# Antibody Fv design review: UDP-N-acetylmuramoyl-tripeptide--D-alanyl-D-alanine ligase

The target was UDP-N-acetylmuramoyl-tripeptide--D-alanyl-D-alanine ligase, possibly a single domain of it, from unclassified Candidatus Bipolaricaulota.

Target sequence: MRRRAVLLGDMLDLGPREGELHREAVSLMVRMGVDVLYAYGPRTSRAWNAVWKGEGMASEELDPLLERIREDLRGAPALLLVKGSRGMALERAVEALRE

Starting Fv, numbered sequentially along each chain: VH: DVQLQESGPSLVKPSQTLSLTCSVTGDSVRSRYWSWIRKFPGNRLEYMGFVRYGDFTYYNPSLKSRISITRDTSKNQYYLDLNSVTTEDTATYYCANRAGRYWGQGTLVTVSA VL: DIVLTQSPATLSVTPGNSVSLSCRASQSINDNLHWYQQKSHESPRLLIKYASKSISGIPSRFSGSGSGTDFTLSINSVETEDFGMYFCQQLVQTLRTFGGGTKLEIK

The predicted pose of the binder on its target:
């Protein structure tokens, strides 16, 4: 059974409703039945802490988060969706996880 | 089966550079994160730093001016250099993968005049 | 830096009894904590990853619990090979830090 995982980074330039919008994004992950949620950045981490009750990790530092992802998904087939603003440089995360 | 083994001198004089080698078998130093950790007399463990893919390094800020961690993927080894040692650097030095599953046996390095 | 405080410093136990070892973090680390065992003249051995997750090859008498700032390593029915040092390590920062350790010794 494939585990569905999401790596969610901050959405930048959202104005005064940024907190609400990040919480809505995490709530969507709950409703979609995401198995593991990883949050990268201060905004997404706050929403993760407030809303997410499942497996995963929130961090403002990328390397500890990537290490957690590799350990959680090791040995079993998994799908990882990576989403966030371009300013969060999530391309580095994708390249690191392919190694 | 992954195995790590430290090698290098057991005695180093103050002000010299402590140089250690970690030899890895059963996995490639090209991938993953490869760490150095030391244990002082009195059982205090200190994370020193790592090297990973692309030769990216991270060093404990308390050691940053004195430490270098490098790797040689053709020999499947990675290295610790600690400059300007003092007697306070006397410790057992371990190489380990950063996830903590595989550790070398440890090598005691004494810094003494 | 995140400081991990382990207590007690030394724990004396008769084999067959159960014990709990404490690790307290100076700030919340969620479940990002590993437990290690180190016997005399040996390397550290990973016992529990991410506060409560088991490691293949580690006896089931070892278990971990807690999240946030307070963590516990439990050893059910201590065996003679279990005596030695136990360390916690936080994984939430790039700089990993260890607790000061708990020595488990025979009563």
């Amino acid at each position: 059974m494939r585990r569905r995982a999401v790596l969610l980074g901050d959405m930048l330039d959202l104005g005064p409703r940024e907190g609400e919008l990040h919480r809505e994004a995490v709530s969507l992950m709950v409703r979609m039945g995401v198995d593991v949620l990883y949050a990268y950045g201060p905004r997404t981490s706050r929403a993760w802490n407030a809303v997410w009750k499942g497996e995963g990790m929130a961090s403002e530092e990328l390397d500890p988060l990537l290490e957690r992802i590799r350990e959680d998904l090791r040995g079993a087939p998994a799908l990882l969706l990576v989403k966030g603003s371009r300013g969060m440089a999530l391309e580095r995360a994708v390249e690191a996880l392919r190694e | 089966d992954v195995q790590l083994q430290e090698s290098g001198p057991s005695l180093v004089k103050p002000s010299q550079t402590l140089s250690l080698t970690c030899s890895v078998t059963g996995d490639s130093v090209r991938s993953r994160y490869w760490s150095w950790i030391r244990k002082f007399p009195g059982n205090r463990l200190e994370y020193m730093g790592f090297v990973r893919y692309g030769d990216f390094t991270y060093y404990n800020p308390s050691l940053k001016s004195r430490i270098s961690i490098t790797r040689d993927t053709s020999k499947n080894q990675y290295y610790l250099d600690l400059n300007s040692v003092t007697t306070e650097d006397t410790a057992t030095y371990y190489c380990a993968n950063r996830a903590g599953r595989y550790w070398g046996q440890g090598t005691l390095v004494t810094v003494s005049a | 830096d995140i400081v991990l405080t382990q207590s007690p410093a030394t724990l004396s136990v008769t084999p067959g009894n159960s014990v709990s070892l404490s690790c307290r973090a100076s700030q919340s680390i969620n479940d990002n904590l590993h437990w290690y065992q180190q016997k005399s003249h040996e390397s550290p051995r990973l016992l529990i990853k991410y506060a409560s997750k088991s490691i293949s090859g580690i006896p089931s008498r070892f278990s971990g619990s807690g999240s946030g700032t307070d963590f516990t390593l439990s050893i059910n029915s201590v065996e003679t090979e279990d005596f030695g040092m136990y360390f916690c390590q936080q994984l939430v920062q790039t700089l990993r830090t260890f607790g000061g350790g708990t020595k488990l010794e025979i009563k």

All structures and outcomes here were computed rather than measured, and real binding may differ.

## 1. Heavy R52G and light N32I

Heavy R52G with light N32I rendered the binder far weaker in prediction than the starting template. Heavy R52 (CDR-H2) had formed a salt bridge with target D63, while light N32 (CDR-L1) had rested on target M57 and hydrogen-bonded to target R68. Neither new residue could supply those polar bonds, and the variant could not be placed reliably. Either edit may have been responsible.

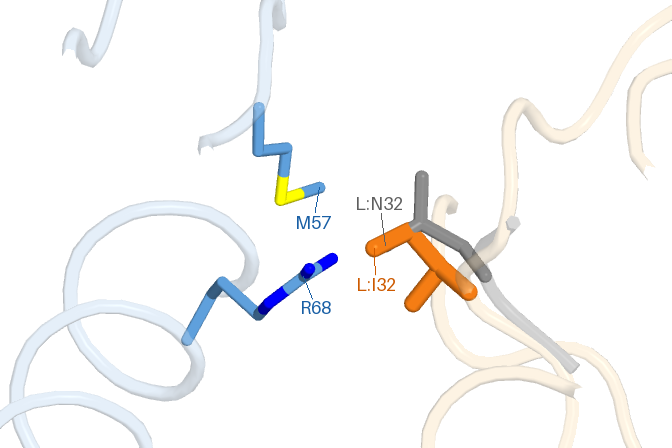
Light N32I overlaid on the template's pose near target M57 and R68, with the old side chain gray, the new one orange and the target blue. Only one of the repeated predictions is pictured each time, with dashes for its possible hydrogen bonds; the text counts only contacts that most of the models share.

## 2. Light Y50K

The light Y50K variant was predicted to be a far worse binder than the template. The CDR-L2 tyrosine had lain against target R68, and with lysine no dependable pose emerged. Replacing an aromatic face with a positive charge probably suited that arginine poorly.

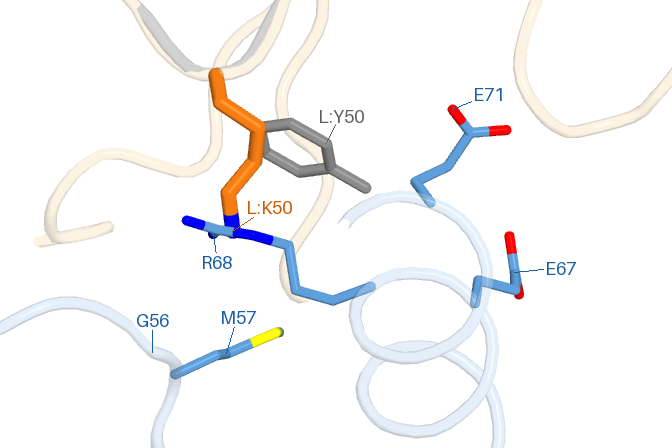
Light Y50K overlaid on the template's pose, with target M57, E67, R68 and E71.

## 3. Heavy V29I

With heavy V29I, modelled binding rose, and the variant became the template. Neither side chain at this CDR-H1 position touched the target consistently. The only new interaction put light K53 near the like charge of target R68, so the contacts did not explain the gain.

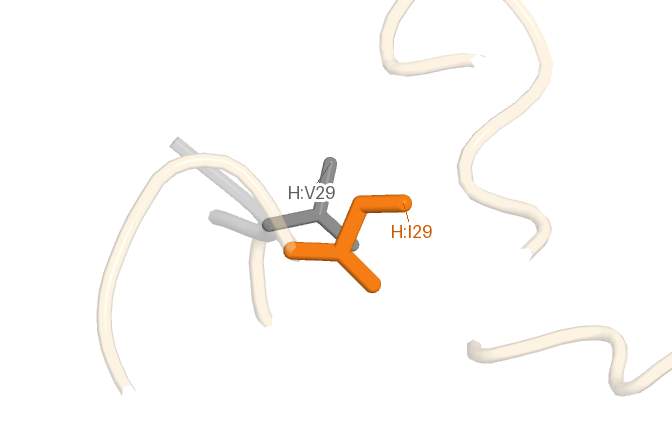
Heavy V29I, with no target residue close enough to draw.

## 4. Heavy Y33V

The heavy Y33V variant was dropped, its predicted binding weaker. The CDR-H1 tyrosine had hydrogen-bonded to target D63 and covered both D63 and E67 on the target helix. Valine kept no lasting contact, presumably for lack of reach and a hydroxyl. Heavy Y53 also lost its contact with target A96.

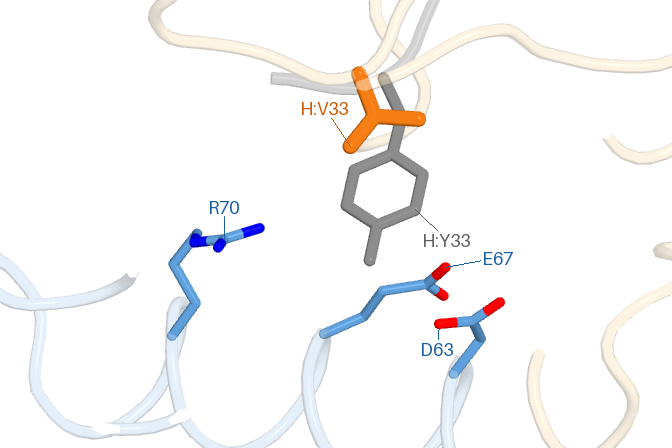
Heavy Y33V beside target D63, E67 and R70.

## 5. Heavy R98E

The heavy R98E variant was expected to lose much of the template's affinity. The CDR-H3 arginine had leaned on target E67 and formed a salt bridge with it. Glutamate left the pose uncertain, probably because two carboxylates would have faced each other.

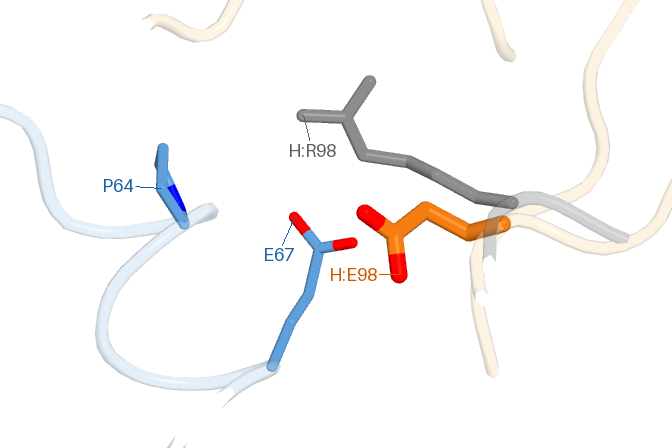
Heavy R98E overlaid on the template's pose, with target P64 and E67.

## 6. Heavy Y33E and light N30D

Heavy Y33E with light N30D made the binder far weaker in the model. The pose changed: heavy E33 only grazed target W48 and G54 instead of holding D63 and E67, and light D30 (CDR-L1) lost the asparagine's contact with target W48. Repulsion from the acidic helix was a plausible cause, though the edits were not separated.

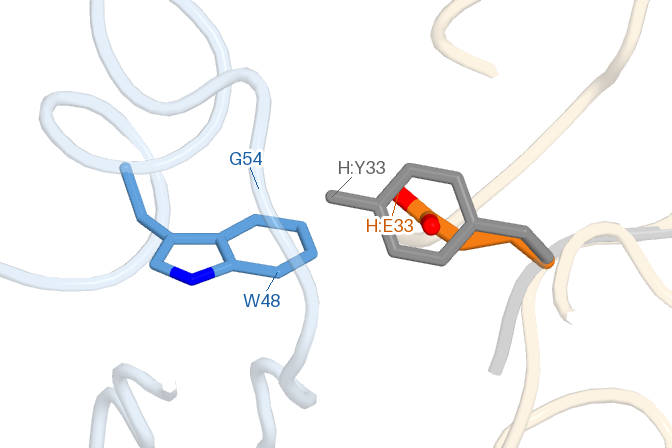
Heavy Y33E, with the old binder overlaid on the new pose near target W48 and G54.

## 7. Light Y50T and light L91Y

The variant carrying light Y50T and L91Y was a far poorer predicted binder than the template. Light Y50 had spanned target R68 and E71, whereas light L91 (CDR-L3) had only brushed target M57 and P64. No reliable complex resulted. Losing the ring at light 50 could have sufficed, given variant 2, but tyrosine at light 91 may also have crowded the site.

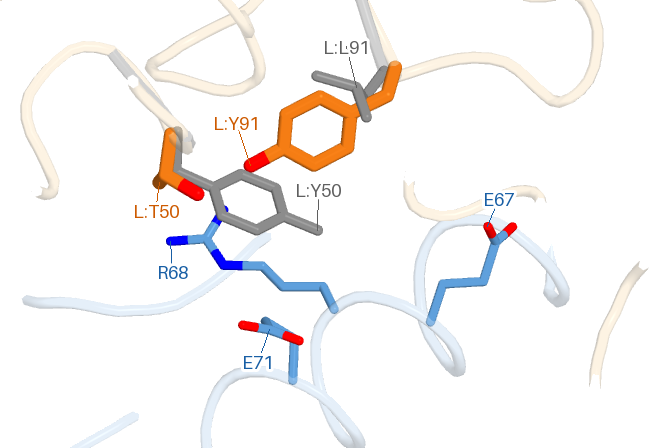
Light Y50T and L91Y overlaid on the template's pose, with target E67, R68 and E71.

## 8. Heavy R98N

With heavy R98N, computed binding improved, and the edit was carried forward. Asparagine stayed against target E67, replacing the salt bridge with a hydrogen bond, and heavy F50 gained contact with target D63. Taken with R98E, this suggested that the position needed a hydrogen-bond donor but not a positive charge. The shorter side chain may have let the heavy chain sit closer.

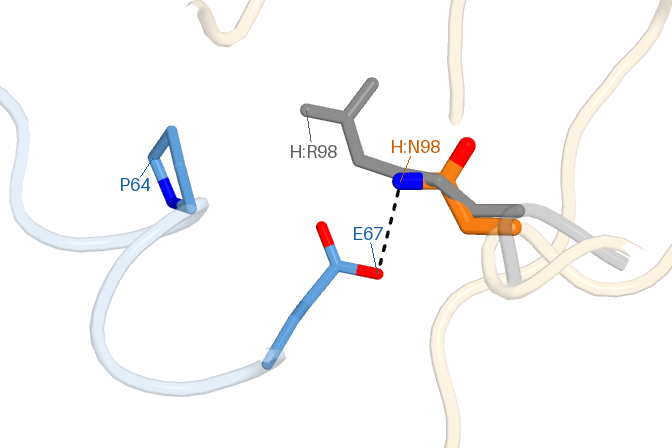
Heavy R98N beside target P64 and E67.

## 9. Light Q93K

The light Q93K variant brought no predicted gain or loss, and the template stood. Glutamine and lysine at this CDR-L3 position both merely skimmed target E61 and P64. The added charge formed no salt bridge with E61, which may explain why it made little difference.

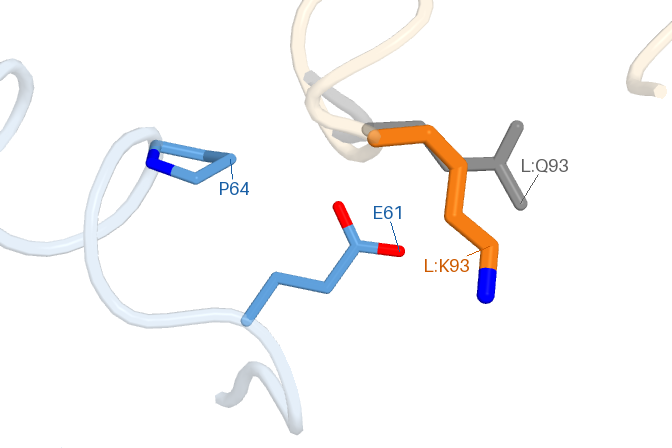
Light Q93K near target E61 and P64.

## 10. Light T94F

The light T94F variant was expected to suffer a large loss of affinity. The CDR-L3 threonine had hydrogen-bonded to the target loop residue E61 through both backbone and side chain, while resting on target P64. Phenylalanine gave no trustworthy pose. It lacked the hydroxyl and was probably too bulky for this close fit.

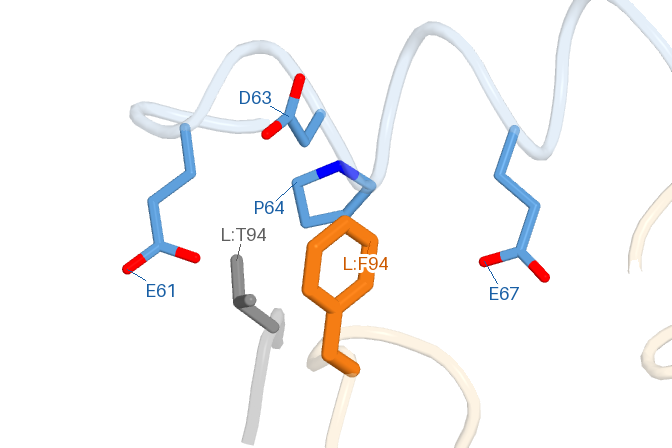
Light T94F with target E61, D63, P64 and E67.

## 11. Light L91V

Light L91V left the binder neither stronger nor weaker in prediction and was not adopted. Valine made the same faint contact with target M57 and P64 as leucine, suggesting that the extra length had contributed little.

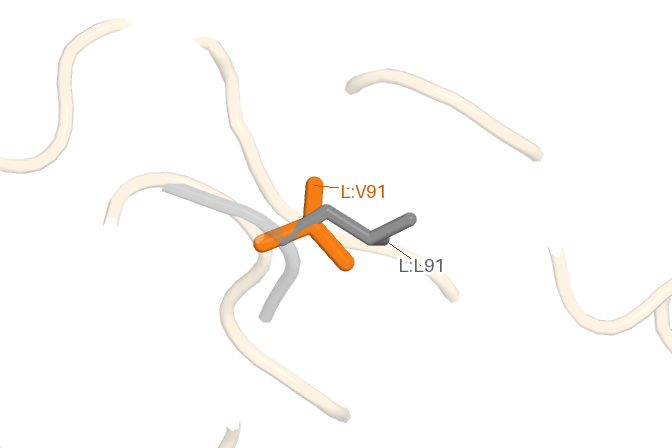
Light L91V, with no target residue close enough to draw.

## 12. Light V92L and light Q93K

The variant carrying light V92L and Q93K was a better predicted binder than the template and replaced it. Leucine in CDR-L3 kept valine's light contact with target M57, S59 and P64 and added target A58, while light K93 still only skimmed target E61 and P64. Since Q93K alone had been neutral, leucine's longer reach along the target strand was the likelier cause, alone or together with the lysine.

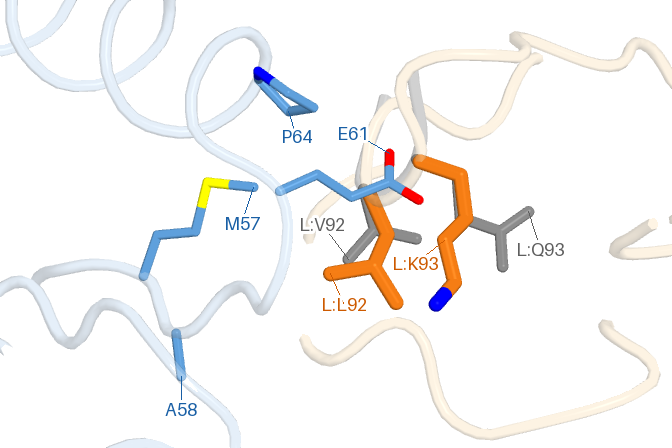
Light V92L and Q93K near target M57, A58, E61 and P64.

## 13. Heavy Y53K

With heavy Y53K, modelled binding held steady, and the template was retained. The CDR-H2 tyrosine had lain against target A96 and E99, whereas lysine only brushed target E95. Light K49, in the framework, gained packing against target E71. Either that compensated or the tyrosine's contacts mattered little.

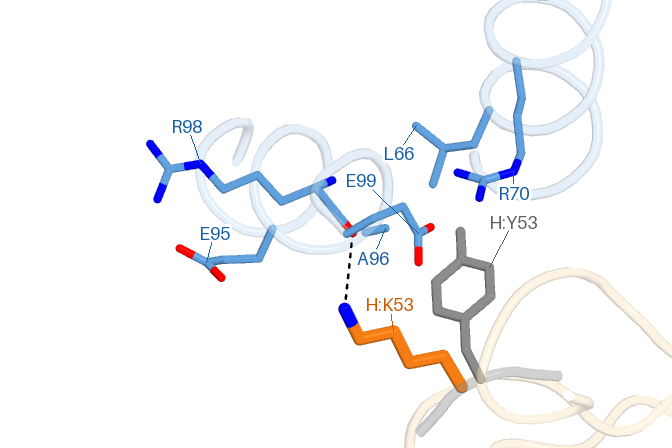
Heavy Y53K among target L66, R70, E95, A96, R98 and E99.

## 14. Light K93E

The light K93E variant was dropped, its predicted binding far weaker. The pose shifted, taking this residue away from target E61 and P64 to a glancing contact with target R74. Repulsion from E61 was the likely reason: even a position with little contact could be sensitive to charge.

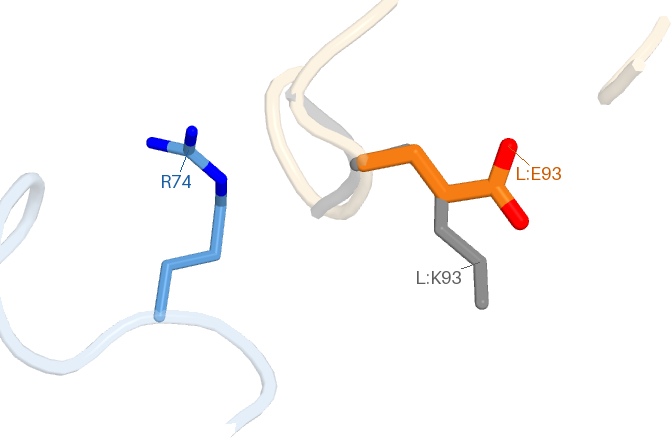
Light K93E, with the old binder overlaid on the new pose near target R74.

## 15. Heavy F56M

The heavy F56M variant was expected to match the template's affinity and was not kept. Neither residue at this CDR-H2 position engaged the target consistently. Light K49 replaced heavy R32 as the like charge near target R74, apparently an even trade.

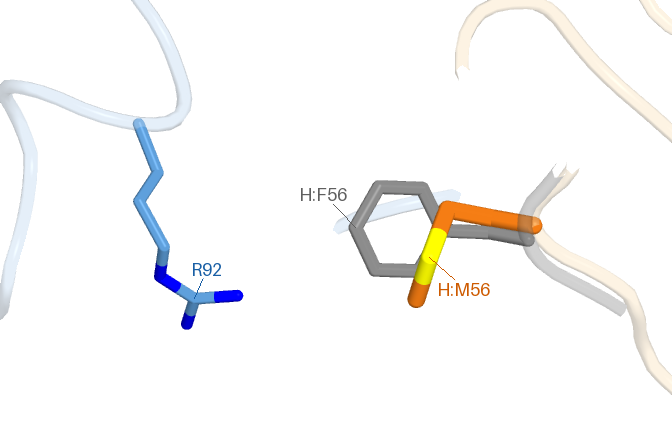
Heavy F56M near target R92.

## 16. Heavy Y53V and light K93L

Heavy Y53V with light K93L left predicted binding about the same, so the template stayed. Valine kept contact with target E99 but not A96, leucine grazed target E61 and P64 as lysine had, and light K49 again settled against target E71. Both positions appeared tolerant, although opposing effects could have cancelled.

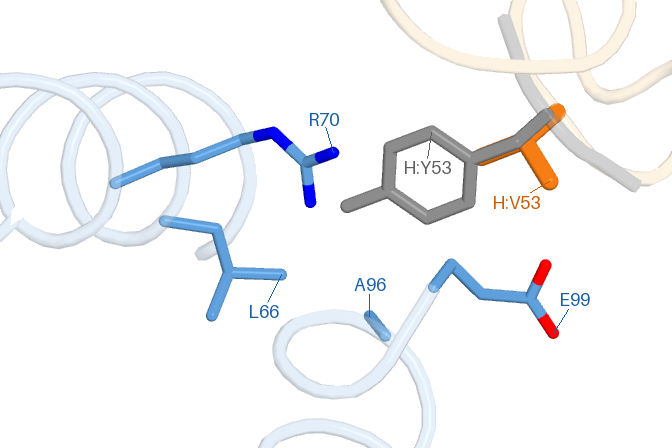
Heavy Y53V among target L66, R70, A96 and E99.

## The resulting design and what the predictions favored

The best design was variant 12, carrying heavy V29I and R98N with light V92L and Q93K. Its interface was confidently modelled, and it was predicted to bind far better than the starting Fv.

Final Fv: VH: DVQLQESGPSLVKPSQTLSLTCSVTGDSIRSRYWSWIRKFPGNRLEYMGFVRYGDFTYYNPSLKSRISITRDTSKNQYYLDLNSVTTEDTATYYCANNAGRYWGQGTLVTVSA VL: DIVLTQSPATLSVTPGNSVSLSCRASQSINDNLHWYQQKSHESPRLLIKYASKSISGIPSRFSGSGSGTDFTLSINSVETEDFGMYFCQQLLKTLRTFGGGTKLEIK

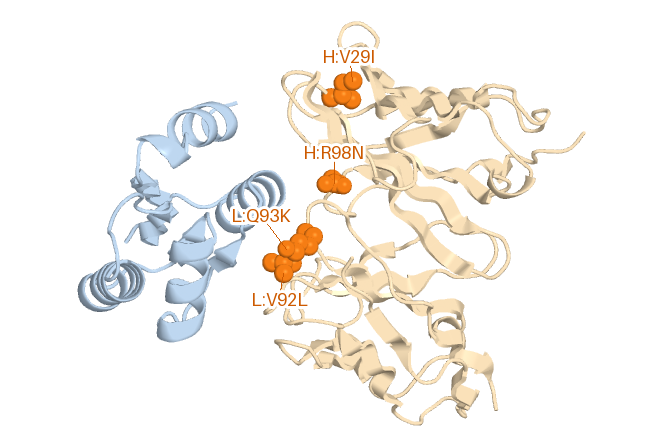
The final complex, with the target pale blue, the binder pale orange and side chains that differ from the start as orange spheres.

The predictions favored hydrogen-bond donors and positive charges along the target's acidic stretch. Heavy Y33 and R52 held target D63, heavy N98 and light R96 held target E67, and light K49 paired with target E71. The small, hydroxyl-bearing light T94 anchored target E61. Target R68 was met by the ring of light Y50, the acid of light D31 and the amide of light N32. Of these binder residues, light D31, K49 and R96 were never edited, and heavy R52 and light N32 were changed only together.

Slightly larger aliphatic residues were favored at heavy 29 and probably light 92, while heavy 53 and 56 and light 91 and 93 accepted some variation. The predictions argued against acids facing the acidic stretch (heavy 98, light 93 and probably heavy 33), against bulk at light 94, and against removing the tyrosine at heavy 33 or light 50.